Q: The target is a DUF488 domain-containing protein from Nitrosopumilales.

Target sequence: MIKLRNAEIRCTFIIQKKGAKHMIKTKSIYKPIEEEDGLRVLITRWYPRGVKRERYDIWVRELAPSAELLKRYKNTLIDWDDFKMSLLSELRDNLDSVEAIQALQARSNMQDITLLCYEKDGCPCHRHMVKDLVEDPRLLDAQFVSEHTNNHKRRSMDSHISYEEAIMIP

Starting nanobody, numbered sequentially: QVQLVETGGGLVQPGGSLKLSCAASGSDFSDLIQGWYRQAPGKQRELVATMRKNGTTKSEDSVKGRFTISRDNAKNTVYLQMNSLKPEDTAVYYCNALDAEDFVSDYWGQGTQVTVSS

A model of the two together, with the target as the first chain:
């Protein structure tokens, strides 16, 4: 169980309570706008075709995969697990991306946030990984673990975190 | 850059009303996403009401039907009309403006105290 981190982390994370009033959600930019969406944050590399500016509040390109990473995935040179690991490295190594994650995390303590990208619900999309990082920015420092090796231990979290455990190691 | 100044706070009895103002100076006011937030003693700052850049508004459930956000672009001022005030509305109220193009550098006022007490 990885309950204890370095002592230096304890003070930073005491405040956020599980089951807080505010949610971070993920949604396709093409689905209807709902009042419960809160702050609507577009996280795509390129502007979505046919989308008017009123459909999102802010556009944070720093949370999108690089054009190169997207090309490698779309050309089937890497699978989804390799894509996720590469994206984690891109975000971790970019100060603007880290800053954006921390800023969204801080704002999520005050209001609901919906992360938006193109993909339909149920399809692989980086918005779910970004959601996990905004909920817990400490995951930026986690080492990745291959999903086909030793995943059965350290799975004490609920099902919505199992995606995160693919990128965390003990 | 944008400077925000809140006014209109004060002491009011339960059931009373106040109107808060947030005057902005500097940049074009109409393109900002604006909101009112509050922080009660010992609690986290929380959203009270928002206005999207297209003018669409929302008040949070705890104040829905009682608090209304509005904007006067000619005066570069955002308002919070607070009606049917309750002791639990006692807090420092903050105005926030968020630039869609520079999300990390949002703007906050210094706050104005609202106290609801008999």

A: All structures and effects on binding here are a model's predictions, plausible but not measured.

Q: What does the first trial, Leu98→Val/Phe103→His in the binder's CDR3, do?

A: It is predicted to impair binding. His103 hydrogen-bonds to target Glu62 but gives up the phenylalanine's packing on target Ile58, Val60, Ala103 and Leu104, probably a poor exchange. The shorter Val98 moves from target Leu39 to Ile58.

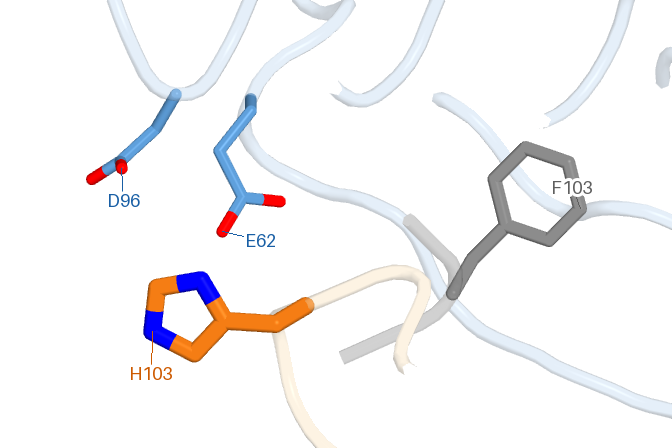
Phe103→His near target Glu62 and Asp96, old binder overlaid on the new pose, with the old side chain gray, the new orange and target residues blue. Only one of the repeated predictions is pictured each time, with dashes for its possible hydrogen bonds; some don't hold up in repeat predictions, and the text doesn't count them.

Q: And Asn54→Leu/Leu98→Phe/Phe103→Tyr?

A: Computed binding hardly changes, so the starting design remains the current lead. Leu54 in CDR2 still rests on target Glu54, and Phe98 adds target Arg107 to Leu39. Tyr103 hydrogen-bonds to target Glu62 while staying on Ile58 and Val60, which may preserve enough hydrophobic contact.

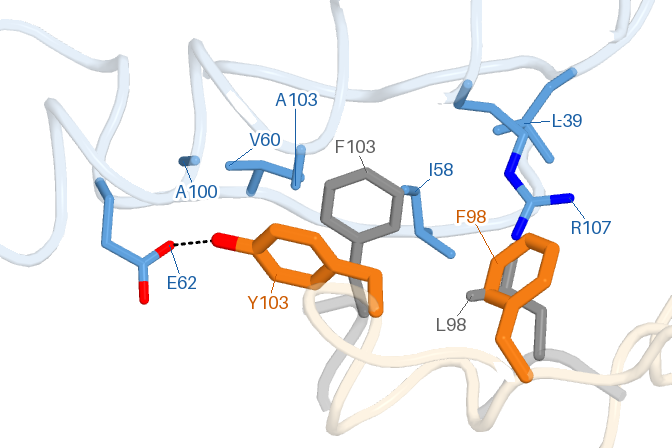
Phe103→Tyr/Leu98→Phe among target Leu39, Ile58, Val60, Glu62 and Arg107.

Q: What about Ala100→Ser/Glu101→Thr in CDR3?

A: Predicted affinity rises, making this the current lead. The contacts offer little explanation: Ser100 only grazes target Asp57 and Ile58, where alanine packed on Ile58, and position 101 remains at the fringe of the interface.

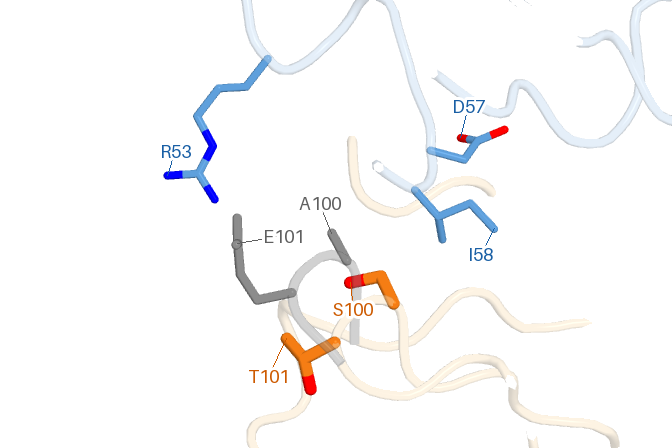
Ala100→Ser/Glu101→Thr beside target Arg53, Asp57 and Ile58.

Q: How does Arg52→His/Leu98→Asp/Tyr107→Gln compare with that lead?

A: Computed binding goes down sharply, and no reliable pose emerges. In the lead, the binder's Arg52 forms a salt bridge with target Asp57 and a hydrogen bond to the Gly38 backbone. Histidine is shorter and mostly neutral, while Asp98 puts charge where leucine packed on target Leu39 and Arg107. Either could hurt; the binder's Tyr107 had no lasting contact.

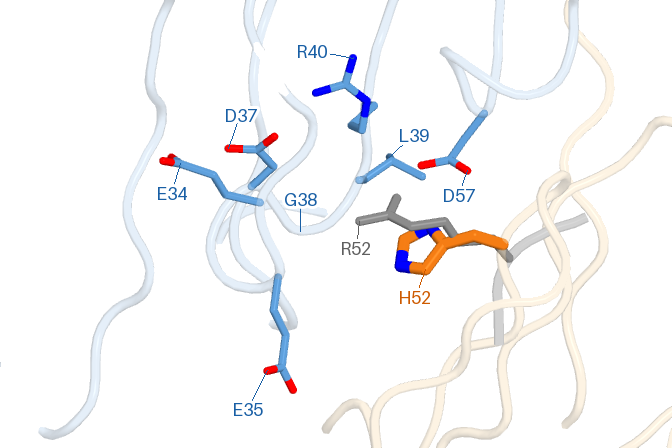
Arg52→His with target Gly38, Arg40 and Asp57.

Q: Next is Arg52→Ala/Leu98→Ser/Val104→Asp.

A: This is predicted to weaken binding greatly, leaving the pose uncertain. Alanine cannot pair with target Asp57, and polar residues replace side chains that packed on target Leu39 and Ala103. Their separate costs are unknown.

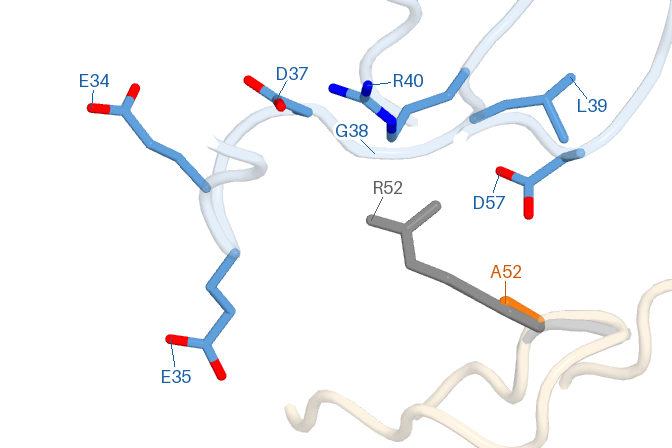
Arg52→Ala overlaid on the earlier pose, near target Gly38, Arg40 and Asp57.

Q: What happens with Asp99→Arg/Phe103→Val/Val104→Leu in CDR3?

A: The trio is predicted to improve binding and becomes the current lead. Val103 covers the same hydrophobic patch as phenylalanine, the binder's Leu104 lies on target Glu99 instead of Ala103, and Arg99 brushes target Ile58. The pose shifts: framework Tyr37 gains hydrogen bonds to target Arg107 and Gln111, and framework Arg45 meets Met110, though contacts from binder Ile33 and Lys53 are lost. The benefit may lie in this reseating.

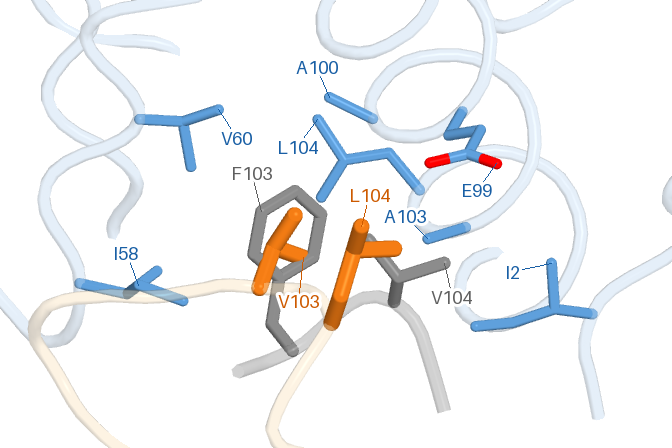
Phe103→Val/Val104→Leu against target Ile58, Val60, Glu99, Ala103 and Leu104.

Q: And Ile33→Val/Gln34→Asn in CDR1, together with Arg52→Ser?

A: Predicted affinity falls steeply. Val33 still sits on target Asp57, and position 34 has no stable contact either way. Ser52 loses both the Asp57 salt bridge and the bond to target Gly38, making it the likeliest cause.

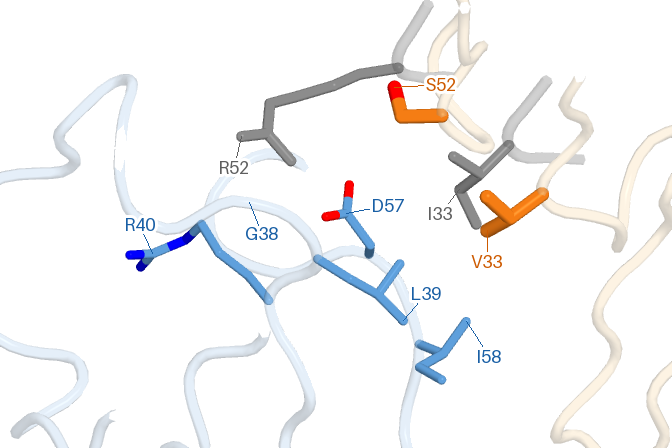
Arg52→Ser/Ile33→Val around target Gly38, Leu39 and Asp57.

Q: What of Asp31→Ser/Arg52→Trp/Ser100→Leu?

A: These are predicted to impair binding severely, and the model cannot place the binder with confidence. They remove the charges behind the salt bridges from binder Asp31 to target Arg53 and from binder Arg52 to target Asp57. Leucine also adds bulk where Ser100 bonds, backbone to backbone, with target Trp59.

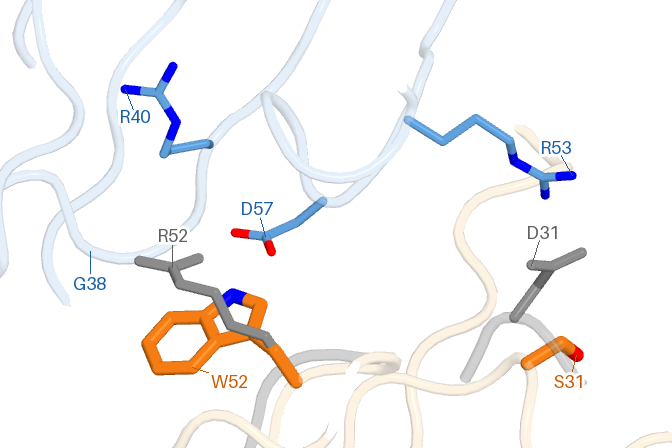
Arg52→Trp/Asp31→Ser overlaid on the earlier pose, beside target Arg53 and Asp57.

Q: How does Leu98→Trp/Thr101→Ile/Val103→Trp fare?

A: Computed binding goes down a long way. Both tryptophans touch the same target residues as their predecessors, Ile101 loses a faint contact, and binder Arg52 comes near the like-charged target Arg40. The large rings may fit poorly, but the contacts do not account for so large a drop.

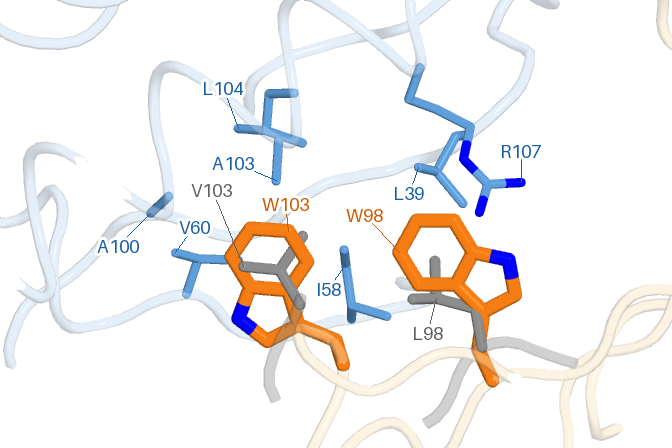
Val103→Trp/Leu98→Trp among target Leu39, Ile58, Val60 and Arg107.

Q: And Arg52→His/Leu98→Val/Thr101→Val?

A: The set is predicted to weaken binding considerably. His52 offers target Asp57 a hydrogen bond in place of a salt bridge and loses Gly38. Val98 keeps target Ile58 but loses Leu39 and Arg107, while Val101 stays peripheral. Binder Glu46 and Lys58 also lose polar contacts, and new ones from binder Lys53 apparently cannot compensate.

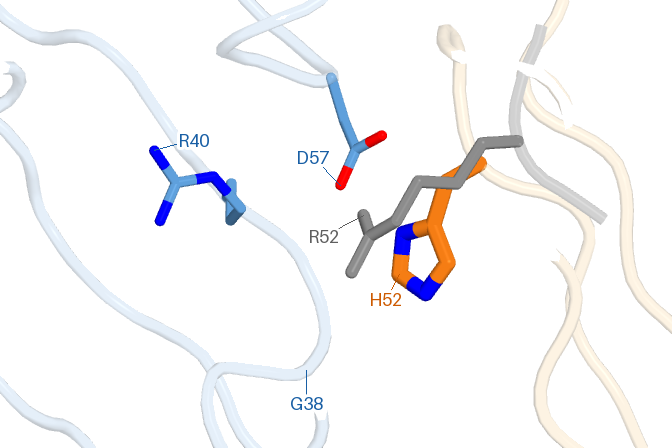
Arg52→His facing target Gly38, Arg40 and Asp57.

Q: What does Asp102→Met/Leu104→Lys do?

A: Predicted affinity falls. Position 102 only skims target Ile58 before and after, while Lys104 replaces packing on target Glu99 with salt bridges to Asp96 and Glu99. The contacts leave the loss unexplained, although salt bridges exposed to water often contribute little.

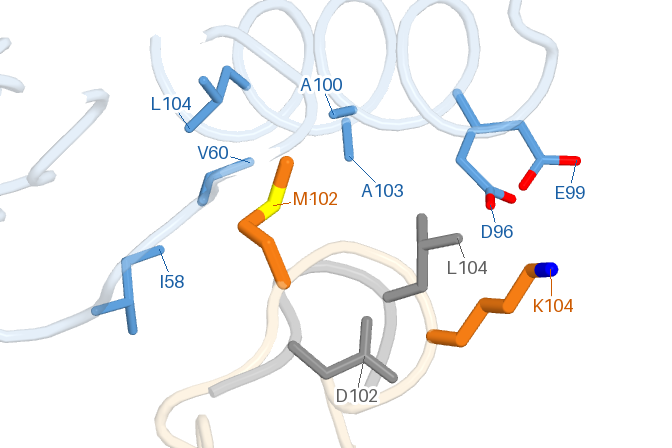
Leu104→Lys/Asp102→Met near target Ile58, Asp96 and Glu99.

Q: What about Arg52→Lys/Ser100→Asn/Thr101→Lys?

A: Computed binding holds about level, and the current lead stays. Lys52 keeps the salt bridge to target Asp57 without the Gly38 bond, suggesting that charge matters most there. Asn100 packs on target Ile58 and hydrogen-bonds to Glu62 and the Trp59 backbone, but binder Val103 leaves Ile58 and Val60, so gains and losses may cancel. Lys101 finds no steady partner.

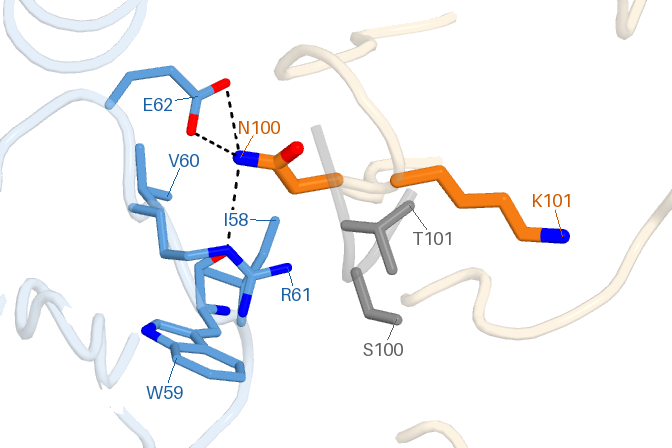
Ser100→Asn/Thr101→Lys along target Ile58 to Glu62, with the old binder overlaid on the new pose.

Q: And Ser100→Leu/Leu104→Val?

A: This pair is predicted to impair binding heavily. Yet Leu100 retains the backbone bond to target Trp59, and Val104 packs on target Glu99 and Ala100, so no lost contact explains it. Since earlier leads carried Val104, suspicion falls more on leucine's bulk at 100.

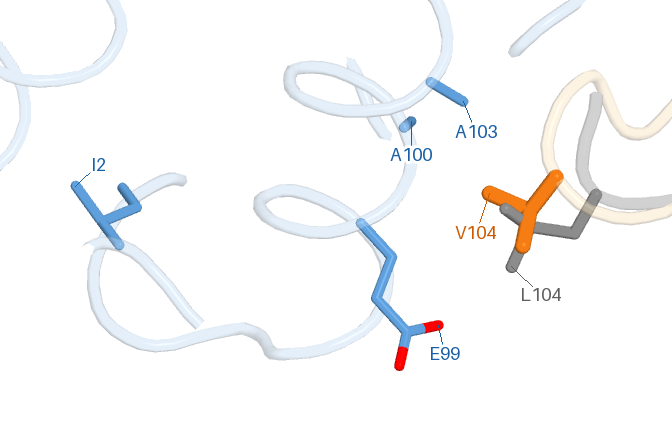
Leu104→Val beside target Glu99, Ala100 and Ala103.

Q: How does Arg52→Lys/Lys53→Val/Asn54→Asp in CDR2 turn out?

A: It is predicted to strengthen binding and takes over as the current lead. Lys52 maintains the salt bridge to target Asp57. Val53 removes a positive charge beside target Arg53, which now hydrogen-bonds to binder Ser100, and Asp54 makes only glancing contact with target Glu54. Relieved repulsion is plausible, though no substitution is tested alone.

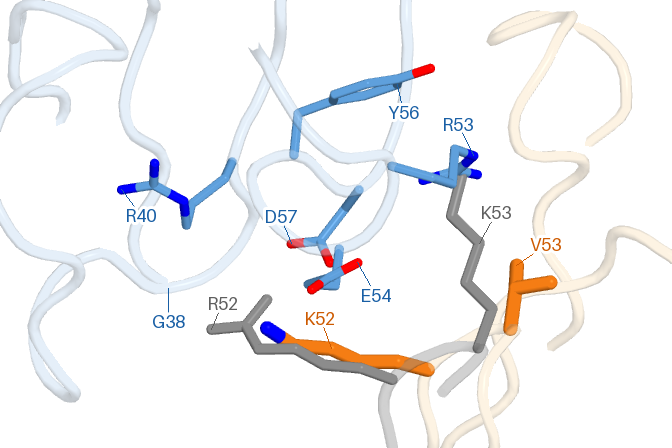
Arg52→Lys/Lys53→Val with target Arg40, Arg53, Glu54 and Asp57.

Q: What follows from Val53→Tyr/Leu98→Phe/Ser100→Ala?

A: Computed binding goes down. Tyr53 packs on and hydrogen-bonds to target Arg53, and Phe98 adds target Leu39 to Ile58 and Arg107. Ala100, however, loses serine's hydrogen bonds to target Arg53 and the Trp59 backbone, which may outweigh those gains.

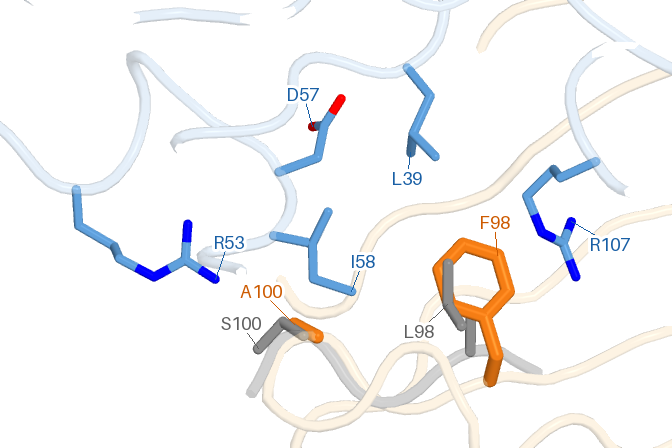
Leu98→Phe/Ser100→Ala among target Leu39, Arg53, Ile58, Trp59 and Arg107.

Q: And Ile33→Arg/Lys58→Asp/Ser100→Phe?

A: Predicted affinity falls drastically, with no trustworthy pose. Arg33 replaces an isoleucine that packed on target Asp57, Asp58 brings negative charge where lysine packed on and hydrogen-bonded to target Glu35, and Phe100 swaps a small hydroxyl for a large ring. Any of these could contribute.

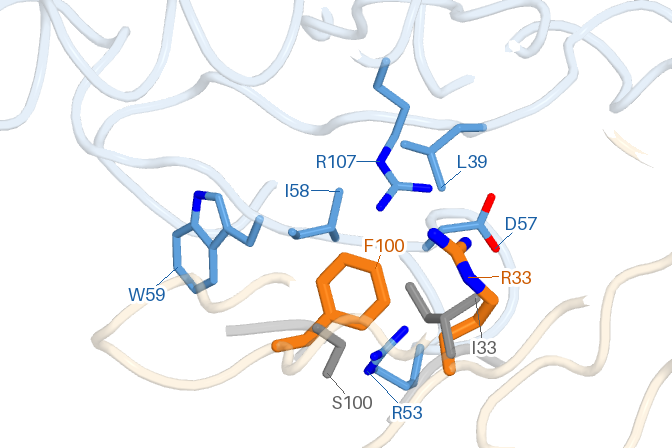
Ser100→Phe/Ile33→Arg overlaid on the earlier pose, near target Arg53, Asp57 and Trp59.

Q: Which design is best overall?

A: The one combining Ala100→Ser/Glu101→Thr, Asp99→Arg/Phe103→Val/Val104→Leu and Arg52→Lys/Lys53→Val/Asn54→Asp. It is predicted to bind far better than the start, with a confidently modelled interface.

Final sequence: QVQLVETGGGLVQPGGSLKLSCAASGSDFSDLIQGWYRQAPGKQRELVATMKVDGTTKSEDSVKGRFTISRDNAKNTVYLQMNSLKPEDTAVYYCNALRSTDVLSDYWGQGTQVTVSS

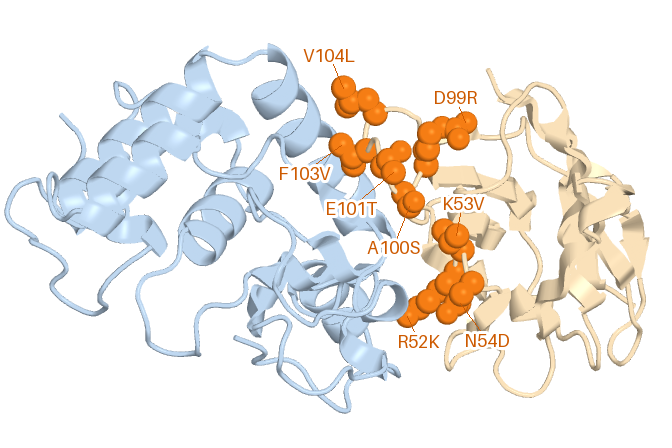
The final complex, target pale blue and binder pale orange, with side chains that differ from the start as orange spheres.

Q: What does this target want from a binder?

A: The predictions favor a long, positive side chain at binder position 52, lysine or arginine, paired with target Asp57. In CDR3 they favor leucine at 98 against target Ile58 and Arg107, a small polar residue at 100 beside the Trp59 strand, and moderately sized hydrophobic residues at 103 and 104. Valine at 103 covers the patch of target Ile58, Val60, Ala100 and Leu104.

Around these, the best design keeps binder Tyr37, Asn96 and Asp106 as polar partners for target Arg107, binder Tyr37, Arg45 and Trp108 packed on target Met110, and binder Lys58 and Lys64 by target Glu35.

With the caution that substitutions always came in groups, the predictions argue against a neutral residue at binder position 52, bulky hydrophobic residues at 100, shortened or polar residues at 98, tryptophans at 98 and 103 together, and trading the hydrophobic packing of 103 or 104 for polar contacts.